Designing a nanobody against elongation factor 1-beta

An arginine stands on one strand of this target, offering a binder a positive charge, a long flexible side chain and hydrogen-bond donors. Around it lie more charged residues, several hydrophobic ones and the chain's C-terminal tail. The protein is elongation factor 1-beta from the TACK group of archaea, and the sequence shown may be just one domain.

Target: MSKVLIRIRILPTETSVDLKELASRISTALKGIADVIRTVEEPIAFGLSALIVDLVMDEREGGTYDIEQTLSSVDGIGELDIVRVSLLSGA

Starting nanobody: QVQLQESGGGLVQAGGSLRLSCAASGGTDDILFMAWFRQAPGKAREFAAGILVGSDYTDYEDSVKGRFTISRDNAKNTMYLQMNSLKPEDTAVYYCAAATDIPDGLIRVIERYDYWGKGTQVTVSS

This is the structural model for those sequences.
């Protein structure tokens, strides 16, 4: 089964959102869909950071849509952008 | 800066086993992929096995598939290569490599790897 690596960029709803807690909620929400393998806080302005999330899932039709739909109900996500989708070239 | 140190190389008879280790230090939270490359005498350095950090995704070059097993201990930031059923053709310098990102997903391409160990010699006698 082929795997895809997906990078998403998340803007929190407000500066008071704890990004470590947000990352935990995202990982929990994605259980059974994708594995969160890395999160990075990217500073944007004073007091505001984006959350960069790298995740891996099986290659399948509608995969990025499923991620967006699943995360639409997670508290603290203000904006979500799919930055990159890469097929891992194994054998 | 990420630093990689290989160990576990040596001389072994054909059919034998060795376990290579690659300890990573410095900036290790940024590592996304790790791999073993090998260079036989007079040959180009070639991909042998790779692993996505934080996942069960692994990849093997065809000639080692089924004989070599790559694994990682996240707590120790150490990658391993268990080499079983060794053949004289496995004789090479084995290099640990790491990449913080591979945007195109081409994990076998040597130019995607930014950090390299100094290598450890494996010699398989017939």
């Amino acid at each position: 089964m082929s795997k895809v690596l997906i990078r998403i960029r998340i803007l929190p709803t407000e500066t008071s959102v704890d990004l470590k807690e947000l990352a935990s909620r995202i990982s929990t929400a994605l259980k059974g869909i994708a594995d969160v393998i890395r999160t990075v806080e990217e500073p944007i302005a004073f007091g505001l950071s984006a959350l960069i999330v790298d995740l891996v899932m099986d290659e399948r039709e509608g995969g990025t849509y499923d991620i967006e739909q699943t995360l639409s109900s997670v508290d603290g996500i203000g904006e979500l952008d799919i930055v990159r989708v890469s097929l891992l070239s194994g054998a | 800066q990420v630093q990689l140190q290989e160990s576990g190389g040596g001389l072994v008879q054909a059919g034998g086993s060795l376990r290579l280790s690659c300890a990573a230090s410095g900036g290790t939270d940024d590592i996304l992929f790790m791999a073993w490359f090998r260079q036989a005498p007079g040959k180009a350095r070639e991909f042998a096995a790779g692993i996505l950090v934080g996942s069960d995704y692994t990849d093997y070059e065809d000639s080692v598939k089924g004989r070599f097993t790559i694994s990682r201990d996240n707590a120790k930031n150490t990658m391993y290569l268990q080499m079983n059923s060794l053949k004289p053709e496995d004789t090479a310098v084995y290099y640990c490599a790491a990449a913080t990102d591979i945007p195109d997903g081409l994990i076998r391409v040597i130019e995607r790897y930014d950090y390299w160990g100094k290598g450890t010699q494996v010699t398989v006698s017939s």

Every structure and outcome here is computed, with designs judged at their predicted interface rather than measured. Numbering runs sequentially along each chain, without an antibody scheme, making that arginine target R38. Residues belong to the nanobody unless marked as the target's. Each trial mutates the reference, the best design so far.

What are G54N in CDR2 and I107V in CDR3 likely to do to binding? Result: likely enhance it, so both mutations enter the reference. G54 only grazes target I37, whereas N54 rests against it and hydrogen-bonds to its backbone. I107 skims target L88 and S89, while V107 makes a backbone-to-backbone hydrogen bond with target S89. The smaller valine may let the main chains approach, though the credit cannot be divided between the mutations.

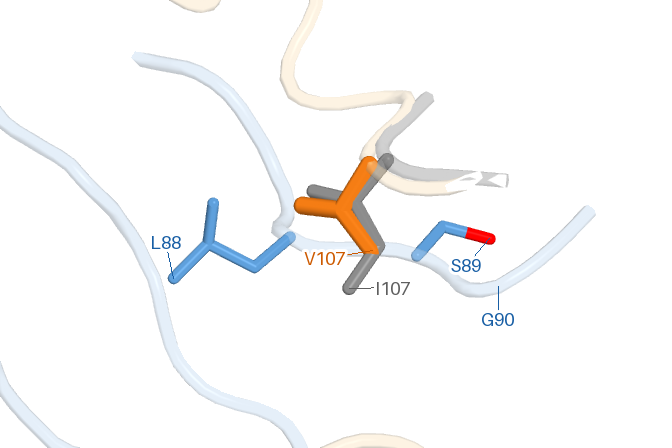
I107V beside target L88, S89 and G90, with the old side chain gray, the new one orange and target residues blue. Here and below, any dashes link polar atoms that lie close in one sampled model; the text follows the consensus of the predictions, so the two can differ.

Do L52I, Y57G, I102L and G105R leave binding better or worse than in the reference? Result: much worse, as predicted. In the reference, L52 lies against target I37 and V56, Y57 covers target K3 and L88, I102 brushes target L5, and G105 pairs its backbone with target S89. Removing a ring and crowding a backbone contact could both be costly, but the variant cannot be placed reliably enough to tell.

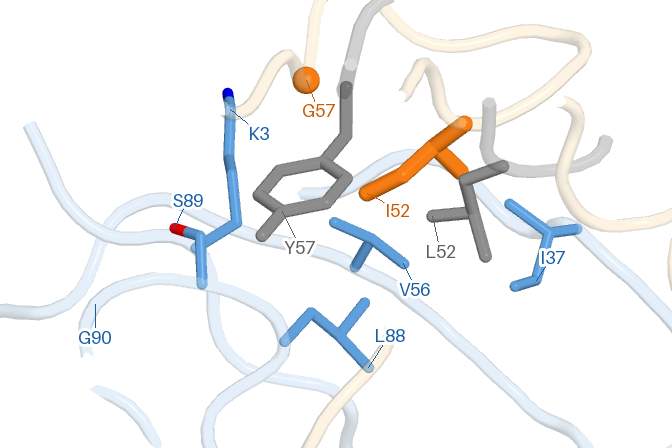
L52I and Y57G with target K3, I37, V56, L88, S89 and G90.

Would V53T, N54D, T100A and L106M hurt the nanobody's grip? Result: yes, predicted binding weakens sharply. D54 still touches target I37 but loses the hydrogen bond to its backbone, perhaps because aspartate lacks asparagine's donor group. A100 keeps the backbone hydrogen bond to target R38, and positions 53 and 106 remain marginal contacts. N54D is a plausible suspect, though untested alone.

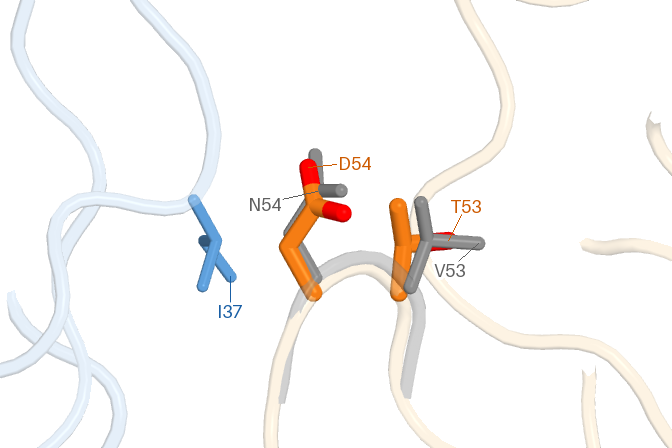
N54D and V53T next to target I37.

What should we expect from D30L, L32G, D59N and R108Y? Result: a steep fall in predicted binding, with no trustworthy bound arrangement. In the reference's CDR1, the D30 backbone hydrogen-bonds to target R38, and L32 leans on target I37 and R38. D59 merely approaches target G90, while R108 lies against it and bonds to its backbone. Changing both ends of the interface together leaves the cause open.

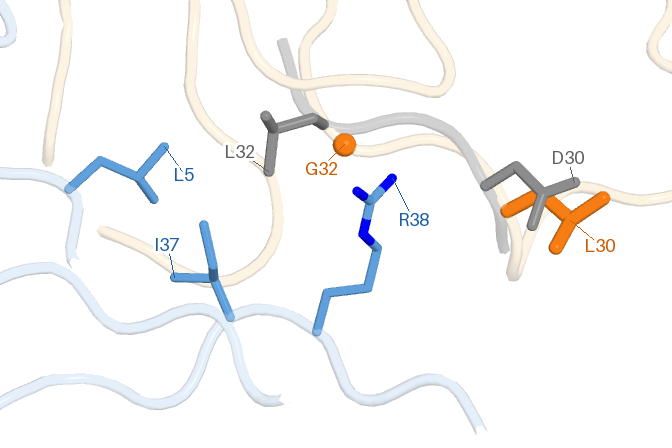
L32G and D30L near target L5, I37 and R38.

Is binding better or worse with L52I, Y57N, D101V and L106Y? Result: far worse in the prediction, and the complex is too uncertain to read. Valine cannot reproduce the salt bridges from D101 to target R7 and R84, and asparagine offers less surface than Y57 to target K3 and L88. Either loss could matter, as could the reshaped side chains at 52 and 106.

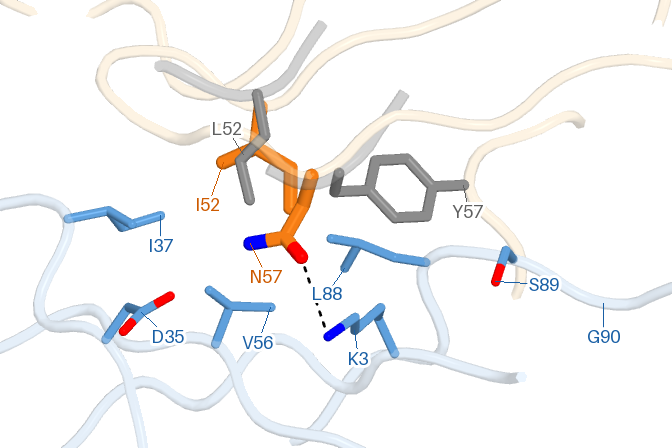
Y57N and L52I with target K3, D35, I37, V56, L88, S89 and G90.

Would R108G alone loosen the hold? Result: yes, modelled binding drops greatly. Arginine's contact and hydrogen bond with target G90 give way to a faint touch on target A91. The backbone bonds from P103 to target S86 and from G105 to target S89 also vanish. New contacts from F47, L52 and D59 do not compensate, suggesting that R108 helps hold CDR3 in register along the tail.

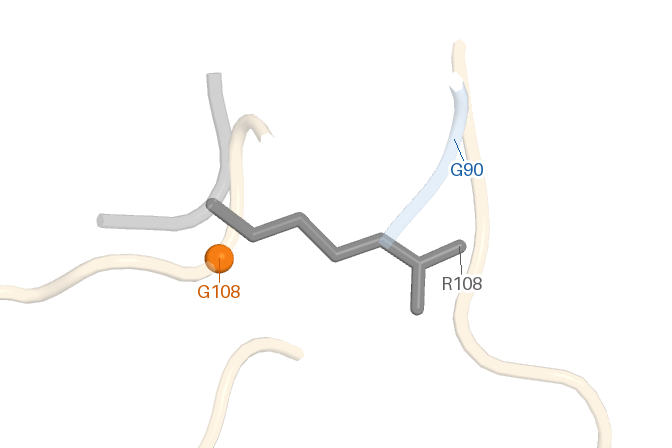
R108G beside target G90.

What are L32Q, D101R, P103D and R108N likely to do? Result: likely diminish binding severely. D101R puts a positive charge where aspartate pairs with target R7 and R84, so repulsion is a reasonable guess. The other mutations alter residues that meet target I37, R38, S86 and G90. Without a dependable structure, none can be singled out.

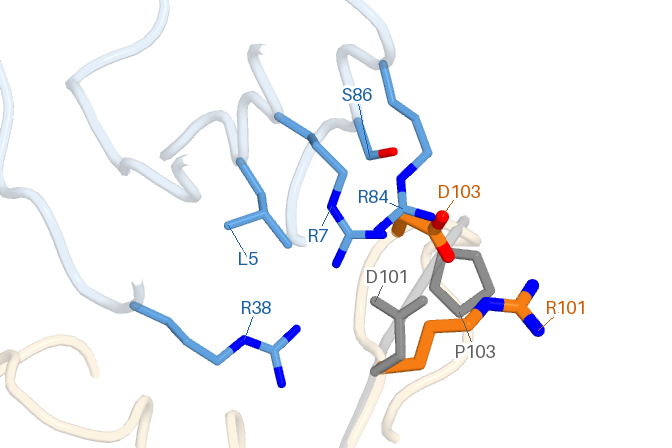
P103D and D101R, laid onto the earlier design's pose, with target L5, R7, R38, R84 and S86.

Do Y57S and T100Q leave the nanobody binding better or worse? Result: predicted to be much worse, with its placement unresolved. Serine keeps a hydroxyl but gives up the ring that lies across target K3 and L88. Since T100 bonds to target R38 through its backbone, which glutamine shares, the ring seems the likelier loss, although this pair cannot prove it.

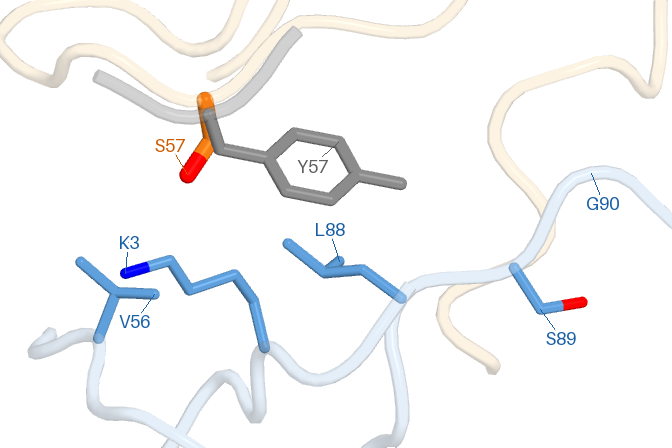
Y57S with target K3, V56, L88, S89 and G90.

Would D59Y and I102L harm the interaction? Result: yes, computed binding weakens. D59 hardly reaches target G90, while Y59 settles against target L88. Y57 leaves that leucine, contacting target V56 and hydrogen-bonding to target D35 instead, so the added ring may be displacing the existing one. Like the isoleucine it replaces, L102 makes only glancing contact.

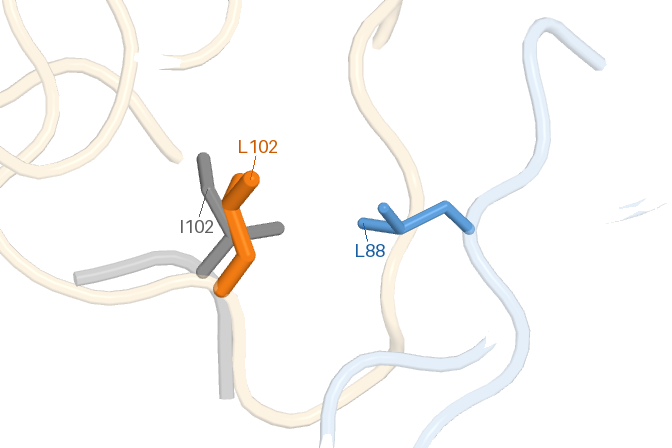
I102L near target L88.

What is V109P likely to do to binding? Result: likely enhance it, and the mutation is carried forward. V109 has no lasting target contact, and P109 just brushes target G90, but I102 now sits firmly against target L5. Proline restricts the backbone, so it may steady CDR3 in a shape that suits the site.

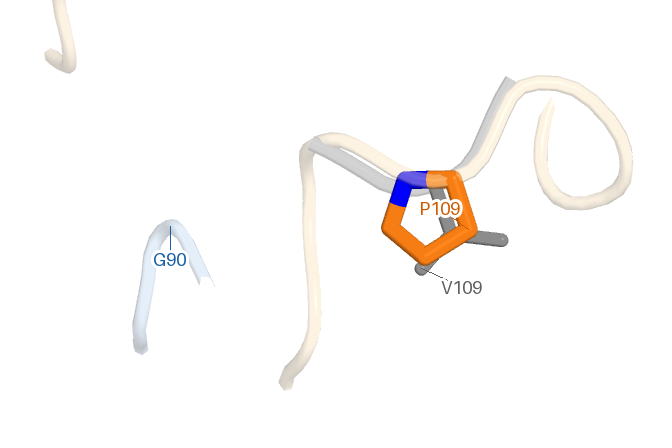
V109P beside target G90.

Are L32R and D56E better or worse than the reference? Result: far worse for predicted binding. R32 still lies against target I37 and R38, but brings its positive charge close to the latter, and the D30 backbone bond to target R38 disappears. Meanwhile, D56 trades its salt bridge with target K3 for a passing contact between E56 and target D35. Both repulsion and the lost charge pair may contribute.

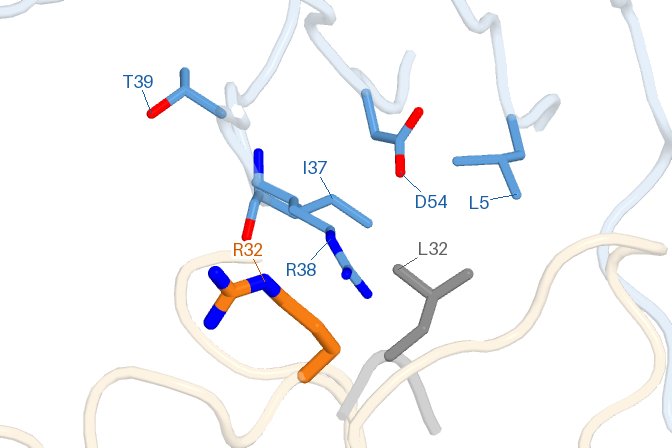
L32R with target L5, I37, R38, T39 and D54.

Would T100K hurt the grip? Result: no, predicted binding holds about steady, and the reference is unchanged. Lysine keeps the bond to target R38, as alanine did, which fits a contact made by the backbone. Elsewhere, R108 regains its hydrogen bond to target G90, which comes and goes between models, while L106 loses its hold on target A91.

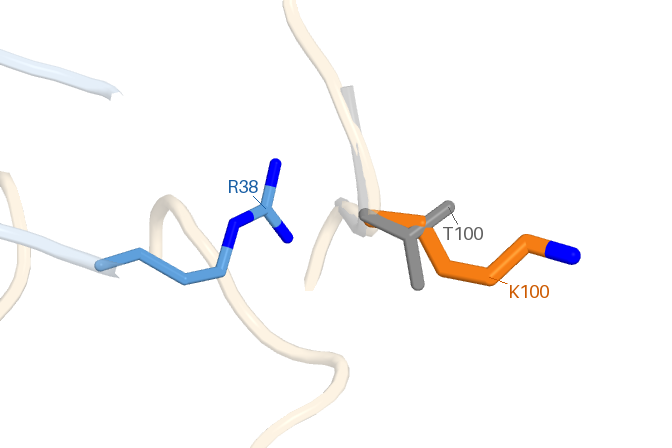
T100K next to target R38.

What might G105K do to binding? Result: likely diminish it a great deal. G105 pairs its backbone with target S89, whereas K105 only skims target L87 and L88. V107 also loses its bond to target S89, and a new backbone bond from I102 to target R84 does not make up for it. There may be too little room here for a long side chain.

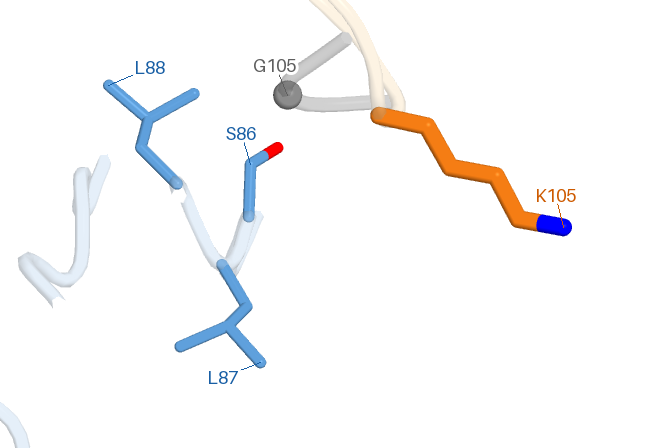
G105K with target S86, L87 and L88.

Does G105Q leave binding better or worse than in the reference? Result: much worse, by prediction. Q105 loses the same pairing and lightly touches target L87, L88 and S89, although R108 bonds to target G90. Because neutral glutamine also fares badly, charge alone cannot explain the lysine result. Glycine's small size or backbone freedom probably allows the close approach.

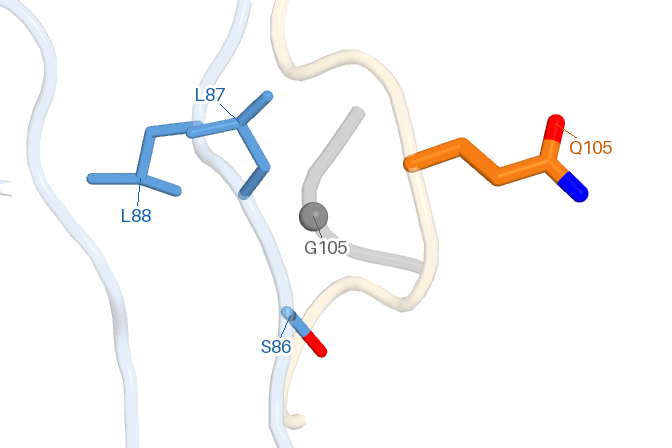
G105Q with target S86, L87 and L88.

Would D101E and V107I weaken the hold? Result: yes, expected binding declines. The longer E101 keeps the salt bridges to target R7 and R84 and adds target R38. I107 keeps the backbone bond to target S89 and adds contact with target G90. R108 bonds to that glycine too, while L106 slips off target A91. These mostly richer contacts do not explain the decline.

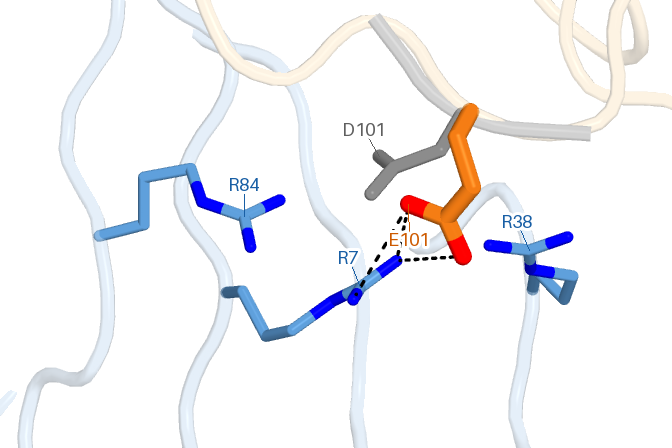
D101E among target R7, R38 and R84.

What are D29S, S55G, L106R and R112L likely to do? Result: likely enhance binding, and all four join the reference. Where L106 rests on target A91, R106 hydrogen-bonds to its backbone, a natural role for a long donor beside a chain end. S29 stays peripheral, and neither G55 nor L112 has a steady contact. CDR2 also adjusts: L52 reaches target L88, N54 bonds to target D35 instead of the target I37 backbone, and D56 leaves target K3 for an unfavorable spot near target D35. The gain belongs to the set.

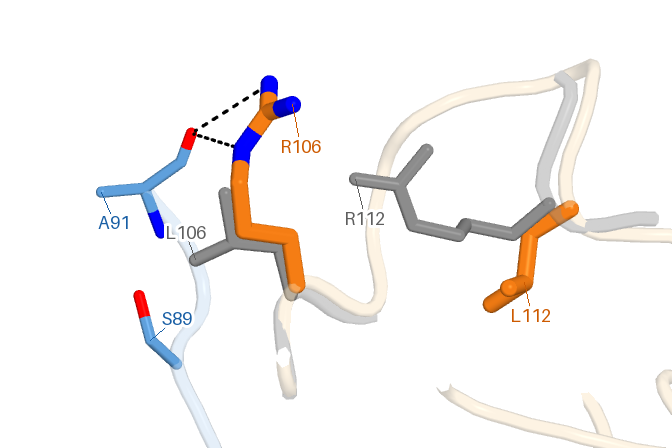
L106R and R112L, with target S89 and A91.

Is binding better or worse with D30R, Y57L, D59G and R108G? Result: predicted to be far worse. L57 still meets target L88 but gives up tyrosine's contact with target K3 and its hydrogen bonds to the backbone of target S89 and G90. G108 lets go of target G90, and R106 loses its bond to target A91, although V107 gains contact with the tail. R30 keeps the backbone bond to target R38, while G59 loses a faint contact. R108G was costly alone and probably contributes here.

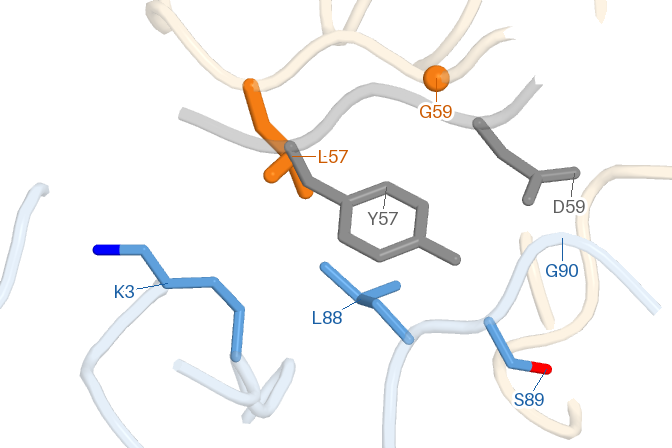
Y57L and D59G near target K3, L88, S89 and G90.

The best design carries D29S, G54N, S55G, L106R, I107V, V109P and R112L. Its interface is modelled with confidence, and it is predicted to bind far better than the starting nanobody.

Final nanobody: QVQLQESGGGLVQAGGSLRLSCAASGGTSDILFMAWFRQAPGKAREFAAGILVNGDYTDYEDSVKGRFTISRDNAKNTMYLQMNSLKPEDTAVYYCAAATDIPDGRVRPIELYDYWGKGTQVTVSS

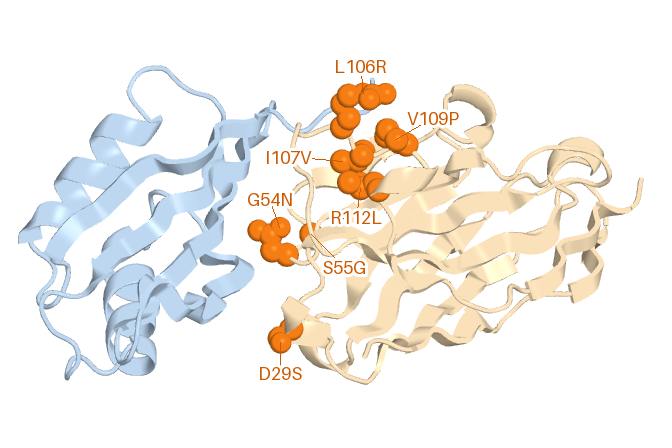
The final complex, with the target pale blue, the nanobody pale orange and side chains that differ from the start as orange spheres.

The predictions favor a CDR3 that follows the target's tail, with backbone bonds from P103 to target S86 and from G105 and V107 to target S89. Single mutations give the clearest guidance: keep glycine at 105 and arginine at 108, choose proline at 109, and expect some tolerance at 100. Arginine at 106 can extend the hydrogen bonding to target A91.

On evidence from grouped mutations, the predictions also favor aspartate at 101 facing target R7 and R84, tyrosine at 57 across target K3 and L88, and asparagine at 54 near target D35 and I37. Hydrophobic side chains at 32, 52 and 102 cover the patch formed by target L5, I37, V56 and L88. They argue against long side chains at 105, stripping back 57 or 108, and positive charges at 32 or 101, where the target's arginines lie close.